Client: My target is YuzD, a putative disulfide oxidoreductase from Bacillus subtilis. The site is a helical surface with neighboring loops.

Target sequence: MMKPVMLSVYGAENVCASCVNMPTAKDTYEWLEAALKRKYPNQPFEMQYIDIHEPPDNEHAKELAEKIRNDEYFYPLVLVEDKIVGEGNPKLKDVYEEMEKHGYTENR

Starting minibinder: SNAEIVFSFADGDLEVMILRKEDGTYTIWIQFRDSLVFKRADALDEEIFERIYDAIRRILRSHGVSEEDVERIVREVRRRLEALQ

Folding the sequences together gives this model.
Amino acid sequence: MMKPVMLSVYGAENVCASCVNMPTAKDTYEWLEAALKRKYPNQPFEMQYIDIHEPPDNEHAKELAEKIRNDEYFYPLVLVEDKIVGEGNPKLKDVYEEMEKHGYTENR
Amino acid sequence: SNAEIVFSFADGDLEVMILRKEDGTYTIWIQFRDSLVFKRADALDEEIFERIYDAIRRILRSHGVSEEDVERIVREVRRRLEALQ
């Protein structure tokens, strides 16, 4: 039985008031969730949204959130397990390639 | 949250997706290679469809896709989007 992969989306709720043509990190989260459910309908995966100002109580997430807050990365920052697959809104192809390295296969 | 895919189209490196959010509004995602066009809409009407076609033309042209392929792709997207009505 395959262990579900964890996807993490790091972001912040504060956005430019005039950025109507840019997705929020939550928009990116929703988009990825929908795309992956369509692509791998019979292979469960997990997702989490991480607010860079209120990261969960684990060292990796806290360290990465701090790096983003210090402008070491652009966000949203998207990970499959511990691998960064997107700095900014990711390409679906790059996300799919990383998922498939973890044993996911398109249904047909 | 439970956004629903109401339209999905792929041709090579082009991905077009429209999500309906729980509040009944839409997000529109057009991705080609390194480029993304994102829009919000309250409804999927003829005006929004025309904006989608224009966005697809612009993103493909900016990457050097031939006019023949641009118009072929737009024609197919149009056919499939119009089928939603």

Consultant: Your 85-residue binder lays four strands across that site, around target Trp31. Nothing here is measured: the structures are computed, and each effect is judged from the predicted interface.

Client: The first trial changes the binder by Met17His. The methionine rests against target Ala35.

Consultant: That is a predicted loss, so the start remains our baseline, the best design so far. His17 meets target Leu92 instead, and binder Lys21 loses its salt bridge to target Asp27. Burying a polar ring without a partner may be costly.

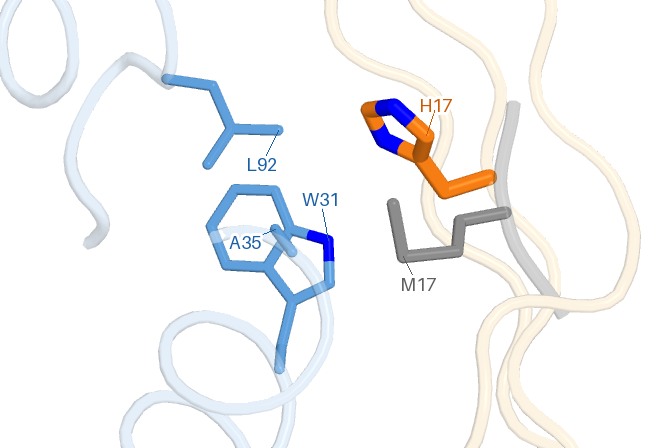
Met17His near target Trp31, Ala35 and Leu92, with the old side chain gray, the new orange and target residues blue. Only one of the repeated predictions is pictured each time, with dashes for its possible hydrogen bonds; some don't hold up in repeat predictions, and the text doesn't count them.

Client: What about Met17His/Thr27Asn/Trp29Phe/Lys39Ile? On the target, the methionine touches Ala35, the threonine grazes Asp27, the tryptophan covers Pro23, Asp27 and Trp31, and the lysine brushes Asn21.

Consultant: A large predicted gain makes this the baseline. His17 now hydrogen-bonds to target Trp31 and Asn27 to target Asp27, while Phe29 keeps target Pro23 and Trp31. The smaller ring may let the sheet settle better, though no single change can claim the credit.

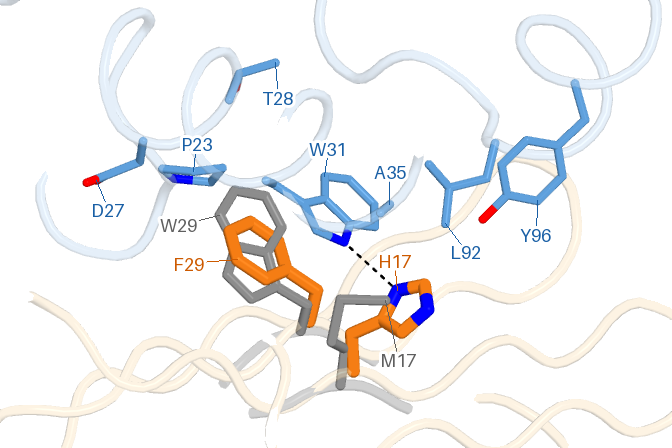
Trp29Phe and Met17His around target Pro23, Asp27 and Trp31.

Client: And Ile5Leu? The isoleucine lies against target Ala34, Ala35 and Arg38.

Consultant: Predicted binding is essentially unchanged, so Ile5 stays. Leucine, similarly hydrophobic, keeps target Ala34 and Arg38.

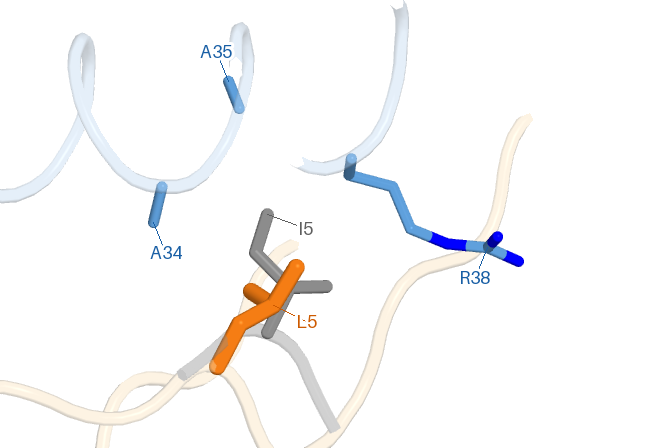
Ile5Leu beside target Ala34, Ala35 and Arg38.

Client: Next is His17Leu/Asn27Thr/Ile39Leu/Arg58Asp. The first two hydrogen-bond to target Trp31 and Asp27; the others lack lasting contacts.

Consultant: The predicted effect is neutral, and the baseline stands. Both bonds go, but Leu17 nestles against target Trp31, Ala34 and Ala35, so hydrophobic contact may compensate.

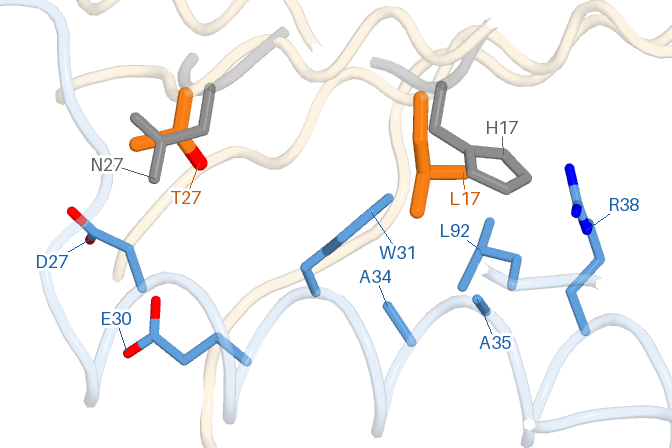
His17Leu and Asn27Thr near target Asp27, Trp31 and Ala35.

Client: How does Ile5Tyr/Phe29Arg/Arg33Asp/Arg40Phe fare? Ile5 sits by target Ala34, Phe29 covers target Pro23 and Trp31, Arg33 skims target Lys91, and Arg40 pairs with target Asp27.

Consultant: It is a far poorer predicted binder, with no reliable placement. Putting charge on a hydrophobic patch and removing a salt bridge are both plausible causes.

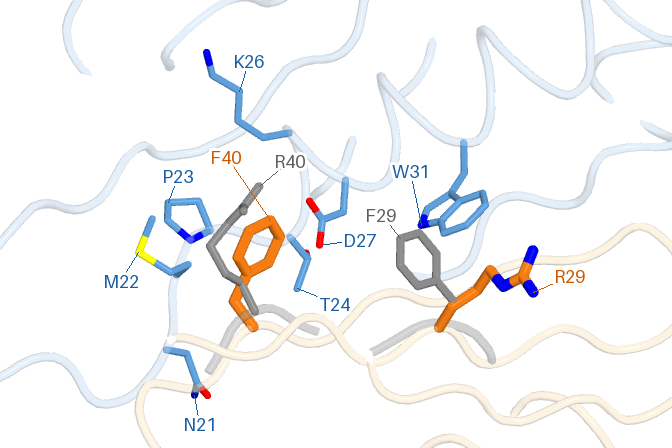
Arg40Phe and Phe29Arg near target Pro23, Asp27 and Trp31, with the old binder overlaid on the new pose.

Client: Then Ile5Phe/Lys21Asn/Leu36Tyr/Phe38Lys? Besides Ile5, this alters Lys21, which pairs with target Asp27, and two residues flanking target Pro23.

Consultant: Predicted binding is sharply reduced, and the pose is too uncertain to read. Losing a charge pair and disturbing the proline's nonpolar cover could both matter.

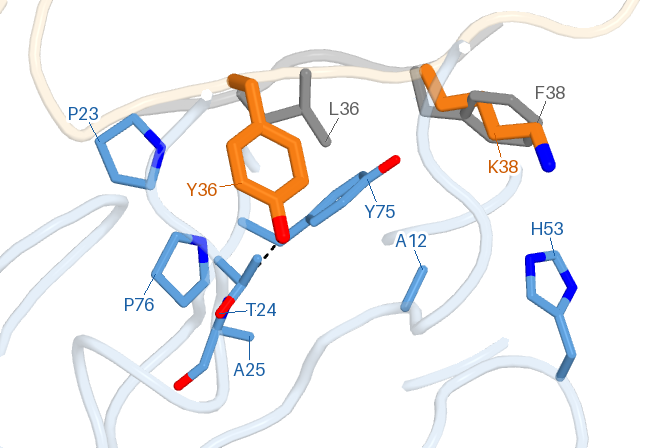
Leu36Tyr and Phe38Lys near target Pro23, Thr24 and Tyr75, with the old binder overlaid on the new pose.

Client: Consider Ser8Gly/His17Asp/Gln31Asp/Ser62Ala. Ser8 touches target Arg38, His17 bonds to target Trp31, and Gln31 bonds to the backbone of target Pro90 and Leu92. Ser62 has no regular partner.

Consultant: This is computed to be unfavorable. Asp17 adds a salt bridge to target Arg38, but Asp31 loses both backbone bonds, probably because aspartate is shorter and lacks glutamine's hydrogen-bond donor.

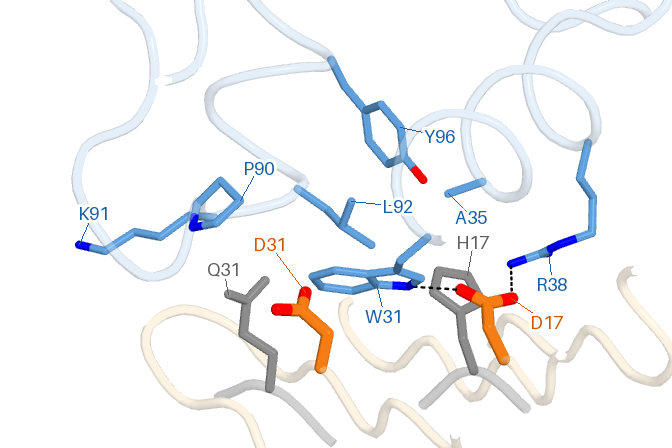
Gln31Asp and His17Asp among target Trp31, Arg38, Pro90 and Leu92.

Client: What of Ser1Tyr alone? The serine has a backbone hydrogen bond with target Glu33.

Consultant: The predicted loss is large. Tyr1 reaches target Lys26, Tyr29, Glu30 and Tyr49, while binder Ile5 loses contacts and His17 its hydrogen bond. The bulky ring may pull the sheet out of position.

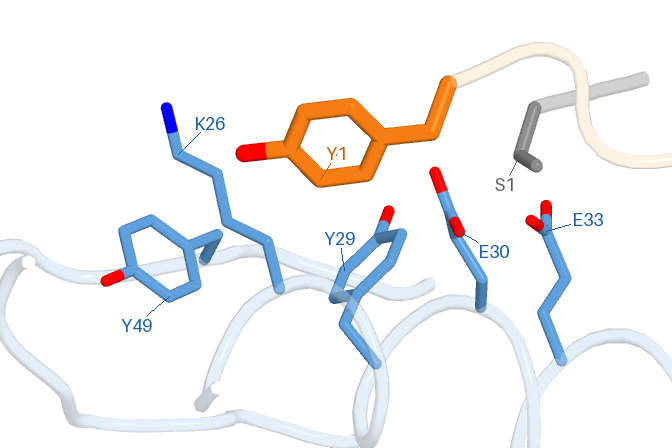
Ser1Tyr among target Lys26, Tyr29, Glu30, Glu33 and Tyr49.

Client: And Ser8Gly/Asp34Gly/Asp42Pro/Ser62Ala? Ser8 meets target Arg38, Asp34 grazes target Lys91, and the others make no stable contact.

Consultant: Predicted binding is slightly improved, and all four enter the baseline. Gly8 and Gly34 form backbone hydrogen bonds with target Arg38 and Asn89, respectively. Glycine may permit a closer approach, but the contributions are not separated.

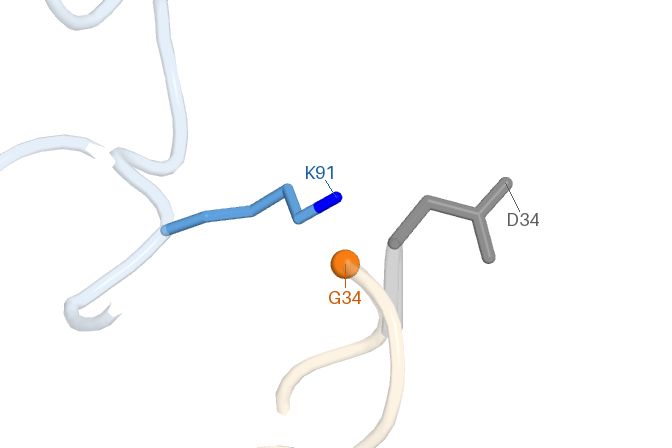
Asp34Gly beside target Lys91.

Client: Now Ser1Tyr/Lys21Arg/Gln31Leu/Phe38Tyr. In order, these contact target Glu33, Asp27, the loop around Pro90, and Asn21 through Pro23.

Consultant: The predicted effect is strongly negative, leaving no trustworthy pose. Ser1Tyr is already unfavorable alone, and leucine cannot supply glutamine's side-chain hydrogen bonds.

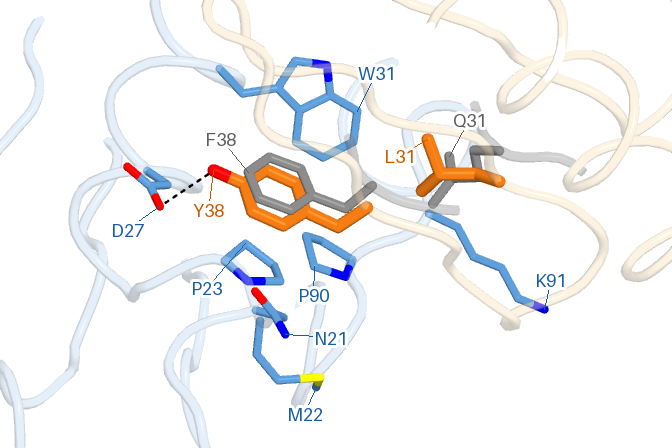
Phe38Tyr and Gln31Leu near target Pro23, Trp31 and Pro90.

Client: What about Gly8Glu/His17Val/Phe29Leu/Arg40His? Gly8 bonds to target Arg38, the two rings touch target Trp31, and Arg40 pairs with target Asp27.

Consultant: That is a much poorer predicted binder. Glu8 gains a salt bridge to target Arg38, but Leu29 leaves target Pro23 and His40 leaves target Asp27. The shorter side chains probably cannot reach.

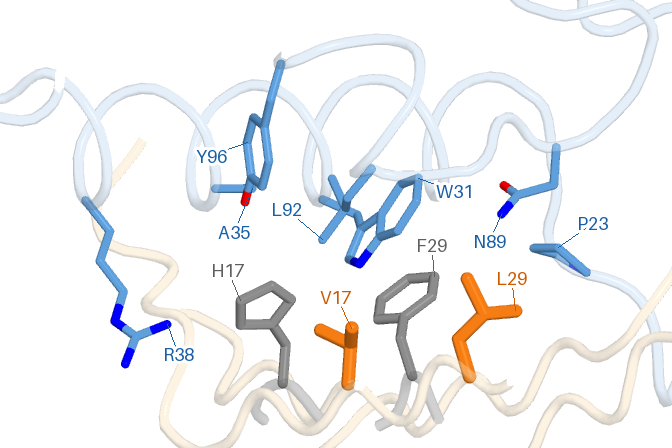
His17Val and Phe29Leu near target Pro23 and Trp31.

Client: How does Ile5Leu do on this baseline? The isoleucine still touches target Ala34, Ala35 and Arg38.

Consultant: Here it gives a slight predicted gain and is kept. Leu5 retains target Ala34 and Arg38, while binder Glu15 bonds to target Tyr96. The earlier Ile5Leu trial shows those contacts too, so they don't explain the difference.

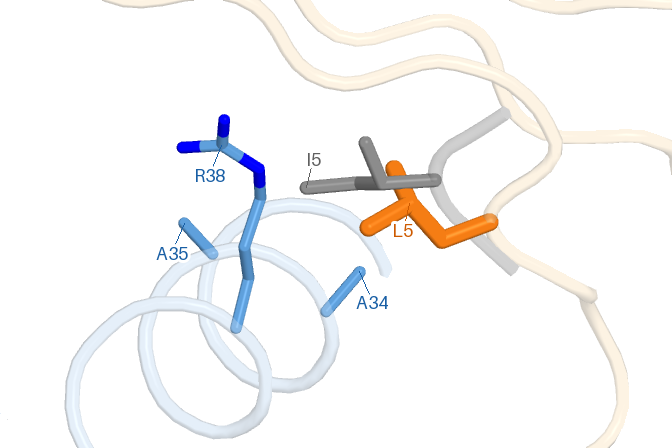
Ile5Leu against target Ala34, Ala35 and Arg38.

Client: And Asp13Glu/Ser35Thr/Arg58Asp/Ser66Pro? None consistently touches the target.

Consultant: Predicted binding is about the same, and the baseline holds. The replacements make no lasting contact either, which likely explains it.

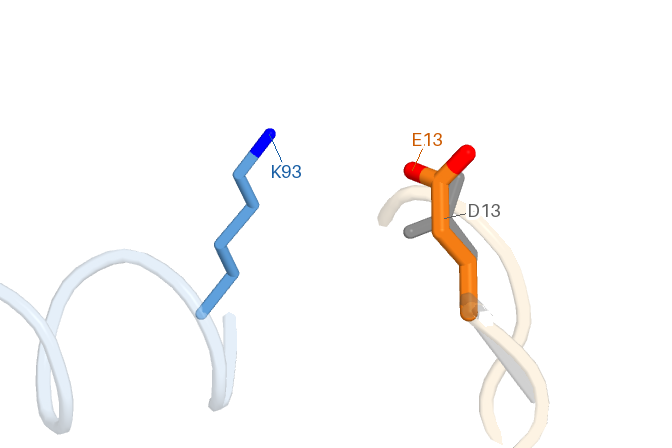
Asp13Glu near target Lys93.

Client: Next, Glu15Ile/Leu19Val/Asn27Tyr/Arg40Tyr. Glu15 touches target Leu92 and Tyr96, Leu19 touches target Glu30 and Ala34, and the other two engage target Asp27.

Consultant: It is computed to be highly unfavorable, without a dependable pose. Replacing two partners of target Asp27 with bulky rings is one possible reason.

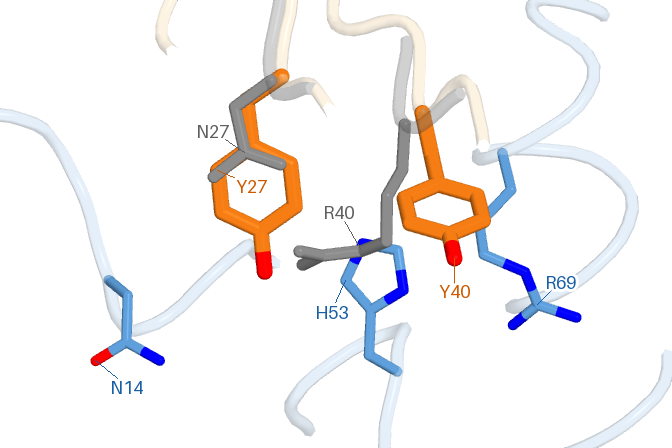
Arg40Tyr and Asn27Tyr near target Asn14, His53 and Arg69, with the old binder overlaid on the new pose.

Client: What does His17Leu do alone? The histidine hydrogen-bonds to target Trp31 and touches target Ala35.

Consultant: The predicted effect is negligible, so His17 stays. Leucine fits against both residues, suggesting that the hydrogen bond is dispensable.

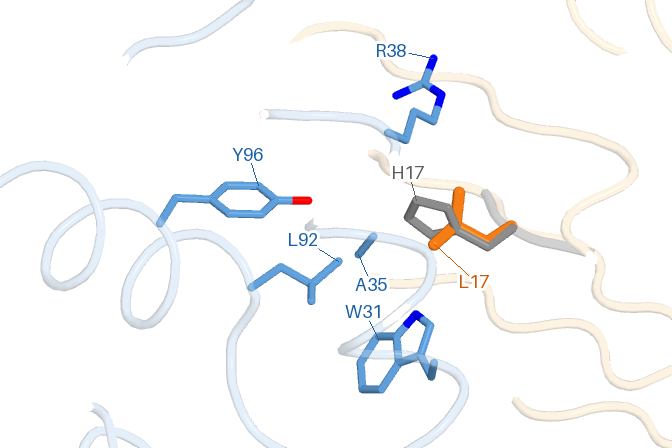
His17Leu beside target Trp31 and Ala35.

Client: And Leu19Arg? The leucine rests on target Glu30 and Ala34.

Consultant: A large predicted loss follows, and the binder's placement becomes uncertain. Despite the nearby glutamate, this spot probably lacks room for a long, charged side chain.

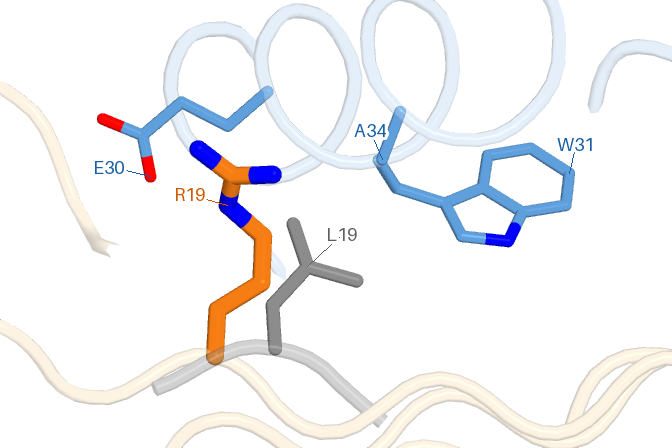
Leu19Arg near target Glu30, Trp31 and Ala34.

Client: Then Ser1Arg/Gly8Asp/Phe9Asp/Arg40His? Ser1 bonds to target Glu33, Gly8 bonds to target Arg38, which Phe9 brushes, and Arg40 pairs with target Asp27.

Consultant: Predicted binding is greatly reduced. Asp8 pairs with target Arg38, but the old bonds at binder positions 1 and 40 disappear. Charge in place of Phe9 might also unsettle the fold.

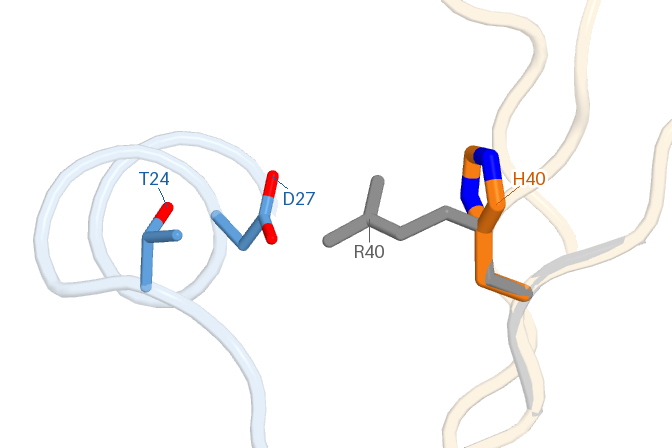
Arg40His near target Thr24 and Asp27.

Client: What about His17Asp alone, replacing the ring against target Trp31 and Ala35?

Consultant: It is computed to be neutral and isn't kept. Asp17 preserves the bond to target Trp31 and pairs with target Arg38. That points toward Gln31Asp in the earlier loss involving both, although the baseline differs.

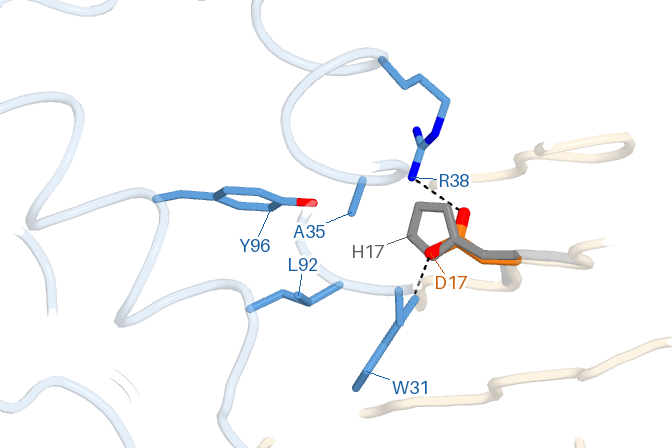
His17Asp beside target Trp31, Ala35 and Arg38.

Client: And Ala10Tyr/Glu15Ile/His17Trp/Arg40His? Ala10 skims target Arg38; the others bond to target Tyr96, Trp31 and Asp27, respectively.

Consultant: The predicted effect is strongly negative, with no credible pose. Larger rings may crowd the interface just as polar partners are removed.

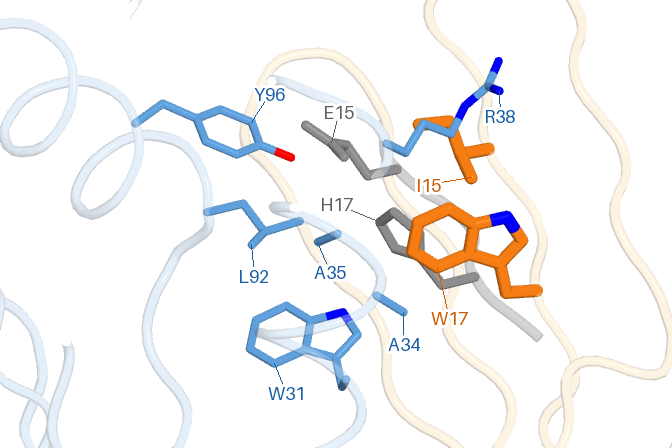
His17Trp and Glu15Ile near target Trp31, Leu92 and Tyr96.

Client: Which design is best overall?

Consultant: The one carrying Ile5Leu/Ser8Gly/Met17His/Thr27Asn/Trp29Phe/Asp34Gly/Lys39Ile/Asp42Pro/Ser62Ala. It is a far better predicted binder than the start, with a confidently modelled interface.

Final sequence: SNAELVFGFADGDLEVHILRKEDGTYNIFIQFRGSLVFIRAPALDEEIFERIYDAIRRILRAHGVSEEDVERIVREVRRRLEALQ

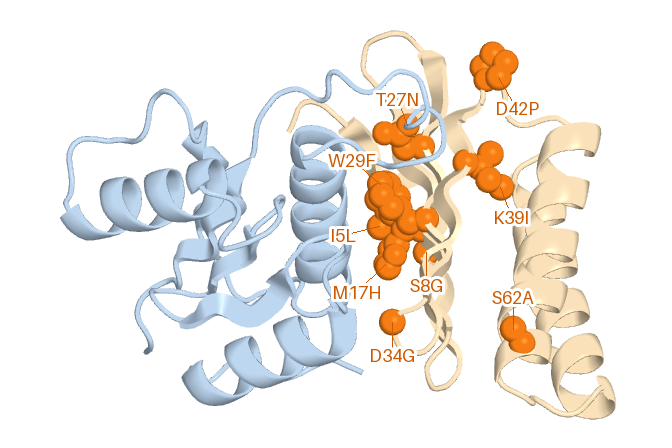
The final complex, with the target pale blue, the binder pale orange and side chains that differ from the start as orange spheres.

Client: So what does this target want?

Consultant: The predictions favor nonpolar cover over target Pro23, Trp31 and Ala34, supplied by binder Leu5, Leu19, Phe29, Leu36 and Phe38. Around it they favor matched polar groups: binder Lys21, Asn27 and Arg40 facing target Asp27, and binder Gln31 bonding to the backbone of target Pro90 and Leu92. Much of that rests on combined changes. In the final setting, binder position 17 accepts histidine, leucine or aspartate, and glycine fits at 8 and 34.

The clearest things to avoid are tyrosine at binder position 1 and arginine at 19. Every trial replacing binder Gln31 or Arg40 is also a predicted loss, though neither is changed alone, and new salt bridges to target Arg38 do not rescue those designs.